Changing a minibinder against a 3'-5' exonuclease

Our target is a 3'-5' exonuclease from a Chloroflexota bacterium: MRRSQGRETAKMKAKEIIGRNPLYLDTETTGTGRLDEVIDLAVINSDGTVLFDSLVKPTIPIPAGATRVHQLDDAMVSRASEFDEIYEGLTNLLRSRVVAIFNAEFDVRLLRQSAMKHNLGWQPSVFETVCVMNLYAQYYGEWSDYHQSYTWQSLEKARRQLGINLPNTHRALDDALLAREVLHRMAA

Our starting minibinder is: MERVRALIEYLEYLLRRVRNEEERQKLIEYLYKLEKSIKRGDLDYLYEVADEAVEYFIYGGFKQ

The predicted pose of the binder on its target:
Amino acid sequence: MRRSQGRETAKMKAKEIIGRNPLYLDTETTGTGRLDEVIDLAVINSDGTVLFDSLVKPTIPIPAGATRVHQLDDAMVSRASEFDEIYEGLTNLLRSRVVAIFNAEFDVRLLRQSAMKHNLGWQPSVFETVCVMNLYAQYYGEWSDYHQSYTWQSLEKARRQLGINLPNTHRALDDALLAREVLHRMAA
Amino acid sequence: MERVRALIEYLEYLLRRVRNEEERQKLIEYLYKLEKSIKRGDLDYLYEVADEAVEYFIYGGFKQ
């Protein structure tokens, strides 16, 4: 597989996605399992302005194990809106948009799980998702003959590889902004 | 990456069955670390976290 051909294809896809004026989204959660919920949510407009940046109060306690990684605890979210209170605004914001997410499968699943905890629907076809991680793997171009695919790169590795200088305060907003910058750098 | 996904599935299996609260919190911590390492770690760190988890939960002192 030629690396330069894969990179050019990823660059053209990045340009196409950017031309569709995507939103950018990232989350932090109570955990990674099937009963876990979103507790931090950020949505960035295509031009880089912040459309949504808030903690979210879950229906379950935040486990100490999760807090040890993301530094969010029950006290911090105690006065935040619950997911059902943000649901209408969020779904209206995302409706009919392309939403670029670094690891789209994870965040979409967690959003769906949060909605389900409040007996709310979450239709996959309301918005189109793009996984920046998959696209960046192709752009970077490290091929694995064993897997017959491009080796994925972390968001932090992409930041370093592209020379991006953005803060990391361990909130969803930082990751959403970085994912946007990664996409724009691929298109350059 | 297939190895990390298999590990995640196994840790999730343990999480559904664990009764020890301290061990439950360690499982939650490592599952979250693996997910965060996808975003904010690198492959070396991801594999270090994975190796630590294997050493503890499969070969080490994990108490169900």

Every structure here, and every verdict on binding, is computed rather than measured.

We begin with K39N+R40K. The binder's K39 forms salt bridges with target D26 and D175 and backbone hydrogen bonds with L155 and E156. Its neighbour R40 pairs with target E156 and D175, close to the like charge of R159. For this mutant, we'd expect weaker binding than the starting design's. N39 moves to target N103 and F106, while K40 takes over D26, D175 and L155. The binder shifts and loses contacts along its second helix, which may explain the drop.

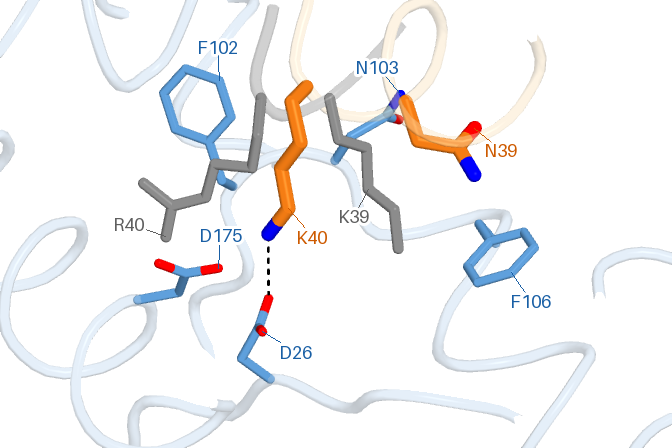
R40K+K39N, with old side chains gray, new ones orange, and target D26, F102, N103, F106 and D175 blue. The close-ups each come from a single predicted structure, whose polar contacts are dashed; only those that persist from model to model count as bonds in the text.

Now take E35Q+K39N, again from the start. The binder's E35 rests against target T32 and F106 and hydrogen bonds to N103, while K39 holds the two aspartates. Engineered in together, these changes are predicted to tighten binding. Q35 keeps the packing, N39 picks up N103 and F106, and the binder's R40 inherits the backbone bond to target L155. Removing a negative charge near an acidic patch plausibly helps, though neither change is tested alone. This becomes the parent sequence, the best so far, on which we build.

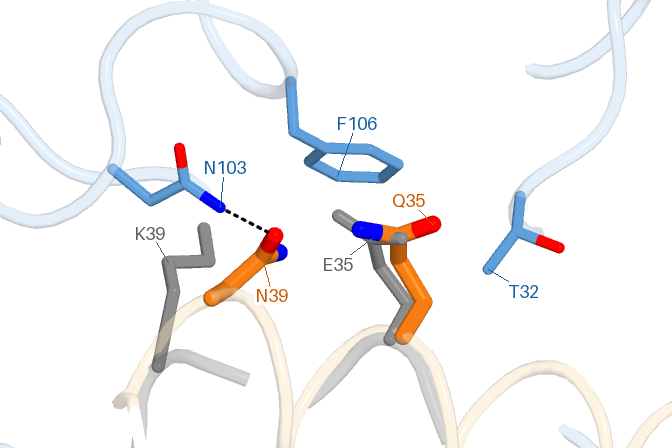
K39N+E35Q beside target T32, N103 and F106.

Next is G41I+L43E. The binder's G41, in a loop, makes a backbone hydrogen bond with target S154, and L43, on the third helix, lies against target W152. Evaluating this pair gives a far looser predicted binder than the parent sequence. The binder moves, I41 only grazes target T151 and W152, and E43 turns to H147. The loop may need glycine's flexibility, and a carboxylate is probably a poor partner for tryptophan.

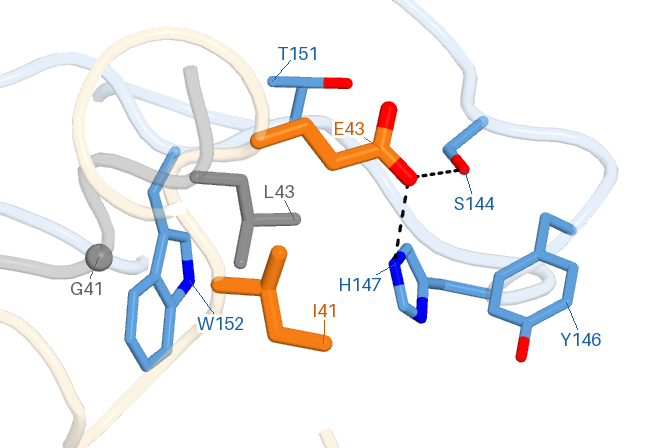
G41I+L43E near target H147, T151 and W152.

In K36Y+N39I, we replace the lysine that pairs with target E28 and the asparagine that contacts target N103 and F106. We'd expect this mutant to bind far more weakly than the parent sequence. No reliable bound arrangement emerges, so we can only suspect that this polar patch rejects bulky, greasier side chains.

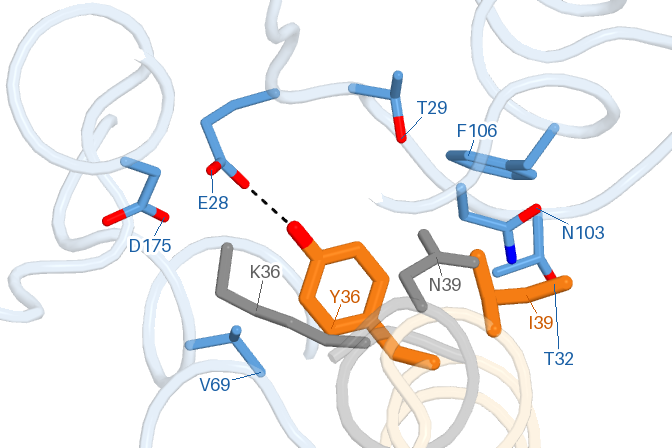
N39I+K36Y with target E28, N103 and F106.

Consider Q25D+N39K. The binder's Q25 hydrogen bonds to the backbone of target A64 and G65, and N39 to target N103. Built into the parent sequence, these changes loosen modelled binding. K39 regains its original salt bridges, displacing the binder's R40 from target L155, while D25 hardly reaches the target. Aspartate is shorter and has no amide to donate a hydrogen bond, which could account for part of the loss.

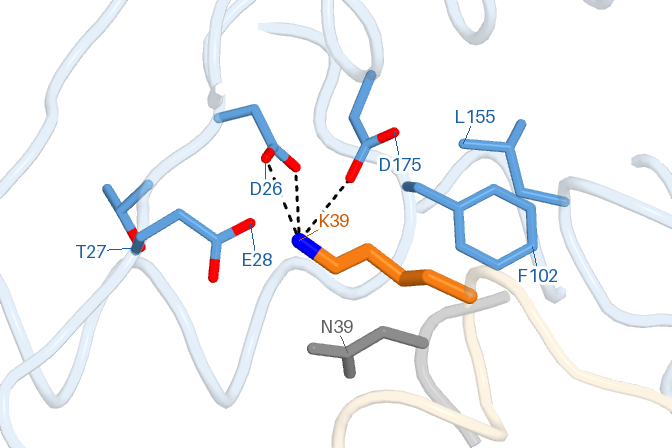
N39K among target D26, F102, L155 and D175.

With I38H+L43Y, we change two binder residues that both lean on target W152. The result is computed to be a far looser binder than the parent sequence. In a shifted pose, H38 meets target F102 and L155, Y43 meets K157, and the binder's K36 loses its salt bridge. Aliphatic packing around that tryptophan probably helps hold the binder in register.

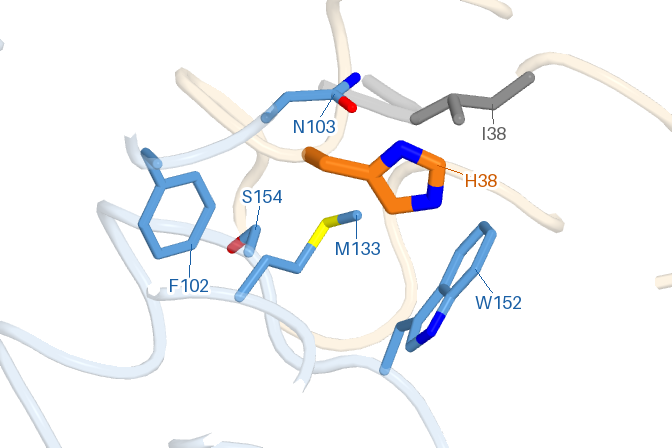
I38H with target F102, N103, M133, W152 and S154.

We turn to R40K+Y45R. The binder's R40 contacts target L155, N168 and D175, whereas Y45, on the third helix, has no lasting target contact. Here we'd expect stronger binding than the parent sequence's. K40 keeps L155 and bridges both D26 and D175, although the binder's N39 loses its hydrogen bond to N103. Lysine may fit this acidic pocket more neatly, but R45 could contribute without steadily touching the target. Notice that K39N+R40K, unfavourable at first, now succeeds alongside Q35 and R45, so context matters. We carry both new changes into the parent sequence.

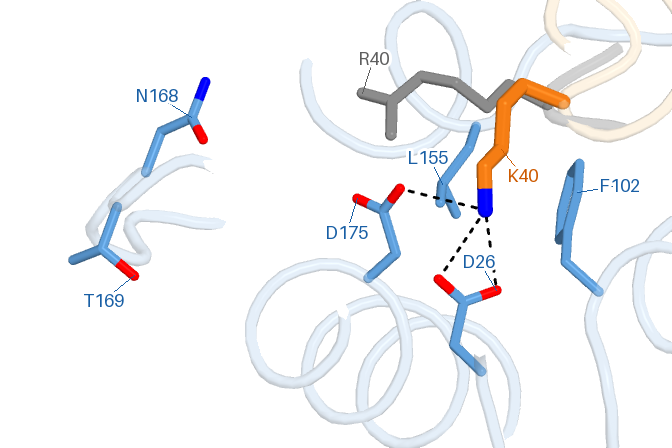
R40K among target D26, L155, N168 and D175.

Now comes I28T+N39K. The binder's I28 nestles against target P63, G65 and A66, and N39 against F106. Introduced into the parent sequence, the pair is predicted to loosen binding greatly. T28 loses A66, while K39 bridges target D26 and D107, and the binder's K40 lets go of D26. Thinner hydrophobic packing, competition between the lysines, or both could be responsible.

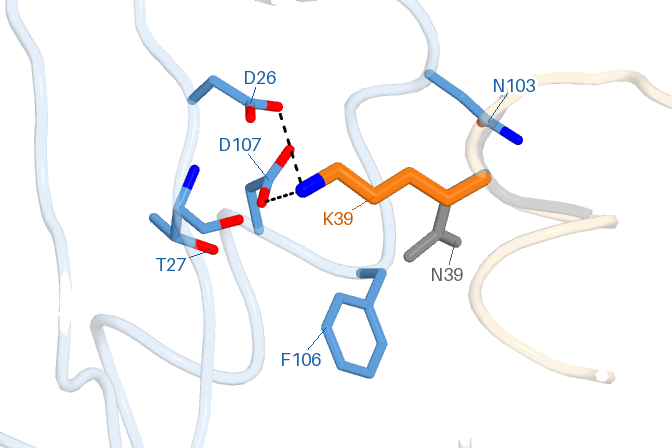
N39K near target D26, T27 and D107.

In Q25I+I28W, we swap the glutamine bonded to the target backbone at A64 and G65, and the isoleucine packed beside it. The predicted result is a far looser binder than the parent sequence. It has no trustworthy placement to inspect, but isoleucine cannot make those side-chain hydrogen bonds, and tryptophan may be too large so near the target's backbone.

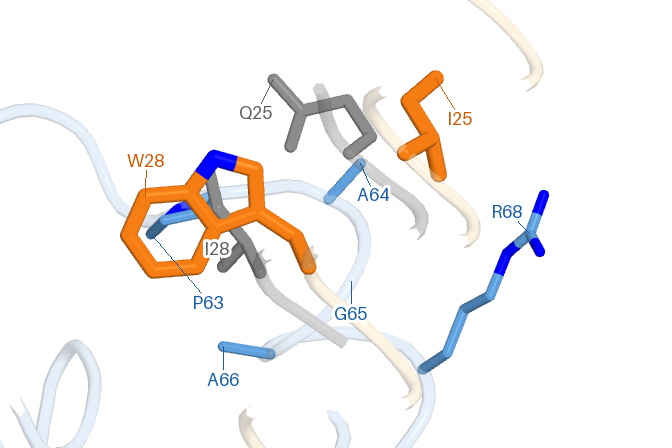
Q25I+I28W with target P63, A64, G65, A66 and R68.

Take N39K+K40R, where the binder's N39 touches target F106 and K40 holds target D26, D175 and L155. We'd expect binding about on par with the parent sequence's. K39 bridges target D26 and D107, while R40 keeps D175 and L155, so sharing out the acidic partners seems an even trade. That casts suspicion on I28T in the earlier mutant, without isolating it. The parent sequence stays.

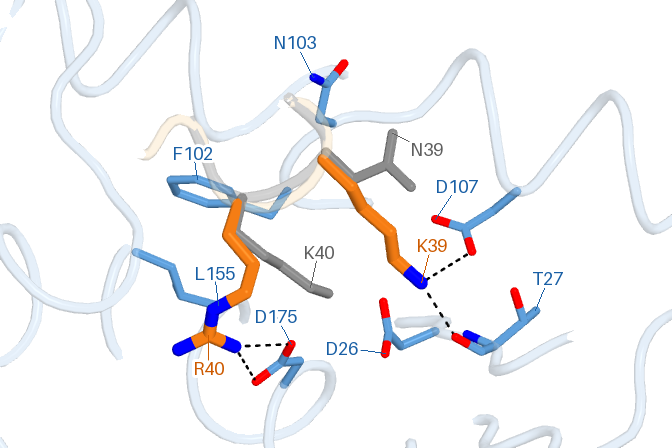
K40R+N39K among target D26, D107, L155 and D175.

Next is K26L+K40Q. The binder's K26 only brushes target R68, while K40 pairs with the two aspartates. Engineered into the parent sequence, these changes weaken computed binding. L26 remains just as peripheral, and Q40 keeps the L155 backbone bond and hydrogen bonds to target H170 and D175. Those neutral contacts probably cannot repay the lost salt bridges.

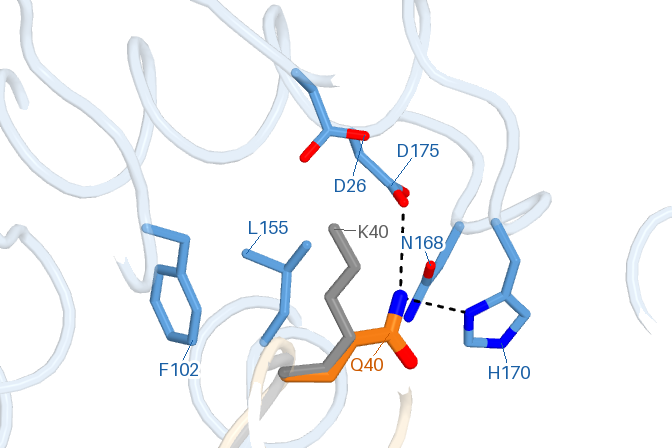
K40Q beside target D26, L155, H170 and D175.

Now consider Y32N+Q35R. The binder's Y32 hydrogen bonds to target E28 and the T29 backbone, and sits among G31, T32, A66, V69 and H70. Its Q35 lies against target T32 and F106. This mutant comes out as a far looser predicted binder than the parent sequence, with no dependable pose. Asparagine likely leaves the tyrosine's pocket underfilled, and arginine may crowd the surface next door.

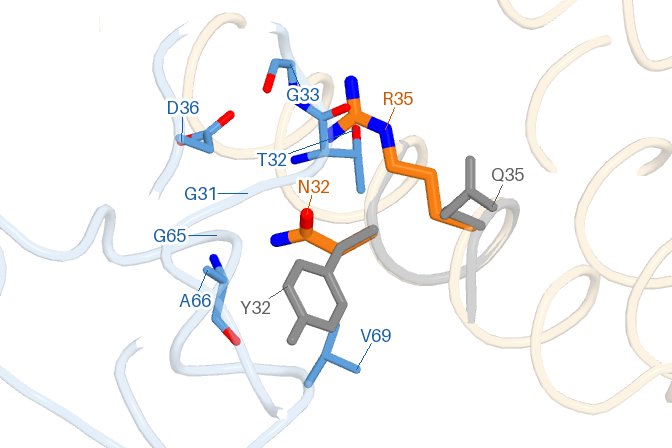
Y32N+Q35R laid onto the parent sequence's pose, with target G31, T32, A66 and V69.

Q25M+Y32W replaces that same pocket tyrosine, along with the glutamine bonded to target A64 and G65. For this mutant, we'd expect binding to be far weaker than the parent sequence's. The binder cannot be placed with confidence. Tryptophan is larger and lacks the hydroxyl, and methionine lacks the amide, so either might be at fault.

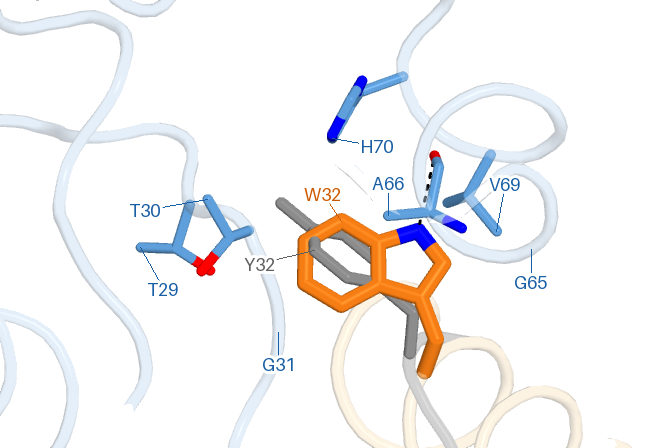
Y32W with target T29, G31, A66, V69 and H70.

In E29N+Y32W, the tyrosine changes together with the binder's E29, which touches target G65 and forms a salt bridge with R68. Put into the parent sequence, the pair sharply loosens predicted binding. Again no convincing complex forms. Both W32 mutants fare badly, suggesting that the pocket needs more than an aromatic ring, although each also gives up another polar contact.

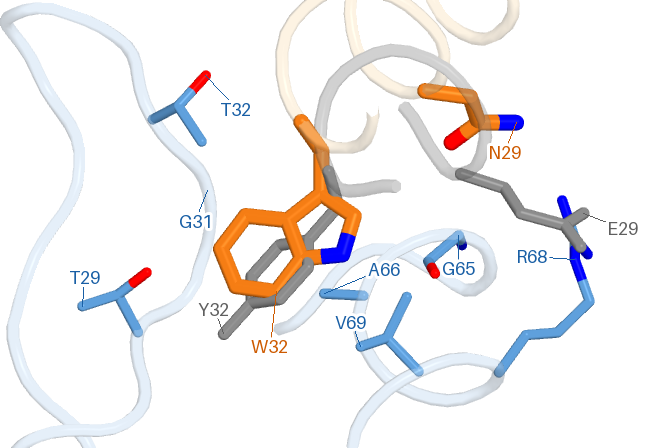
Y32W+E29N near target T29, G65, R68 and V69.

We come to I28Y+D42Q. The binder's I28 covers target P63, G65 and A66, and D42, in the loop, touches target S154. The resulting binder is predicted to be far looser than the parent sequence. Q42 still touches S154, but Y28 keeps only P63, and the binder's Y32 and K40 both lose some packing. The bulky ring may be prising the helix away.

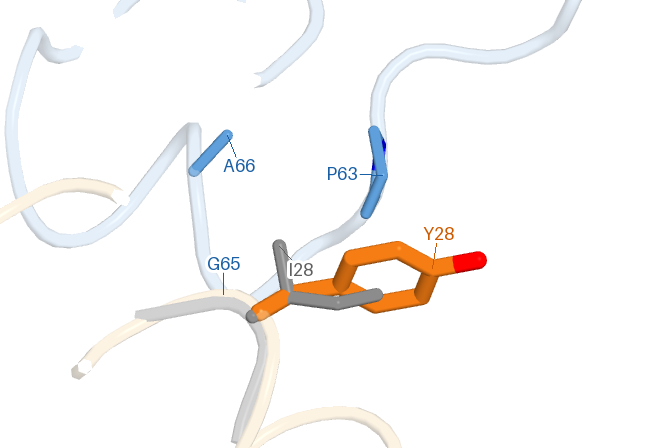
I28Y beside target P63, G65 and A66.

Our best design overall therefore carries E35Q+K39N+R40K+Y45R, and is predicted to bind far better than the start, with a confidently modelled interface.

Its sequence is: MERVRALIEYLEYLLRRVRNEEERQKLIEYLYKLQKSINKGDLDRLYEVADEAVEYFIYGGFKQ

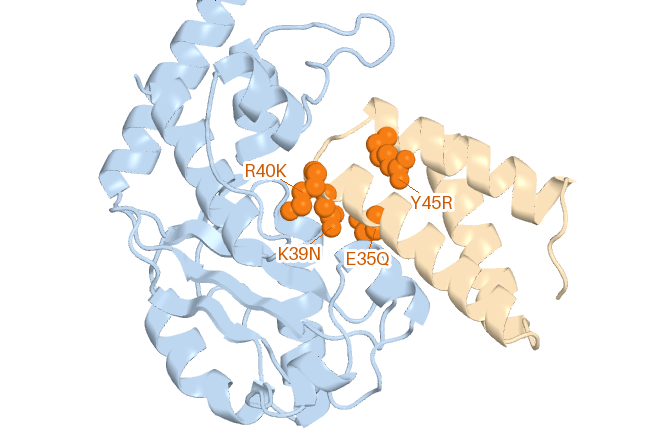
The final complex, with the target pale blue, the binder pale orange, and side chains that differ from the start as orange spheres.

So what does this target want? The predictions favour an interface carried by the binder's second helix and the loop after it. At one end, they favour Q25, an amide that reaches the target's backbone, and I28, a medium-sized hydrophobe against target P63, G65 and A66. In the middle, they favour Y32, packing with its ring and hydrogen bonding with its hydroxyl, flanked by E29 and K36 to pair with target R68 and E28.

Further along, the favoured combination is neutral amides at binder positions 35 and 39, against target F106, and lysine at 40 for target D26 and D175, though K39 with R40 does about as well. The binder's G41 lies along the target's backbone, and its aliphatic I38 and L43 meet target W152.

Because the changes all come in pairs, these individual preferences remain inferences. Still, the predictions argue against aromatic bulk at binder position 28, replacing Y32, removing the positive charge at 40, and disturbing the packing around target W152.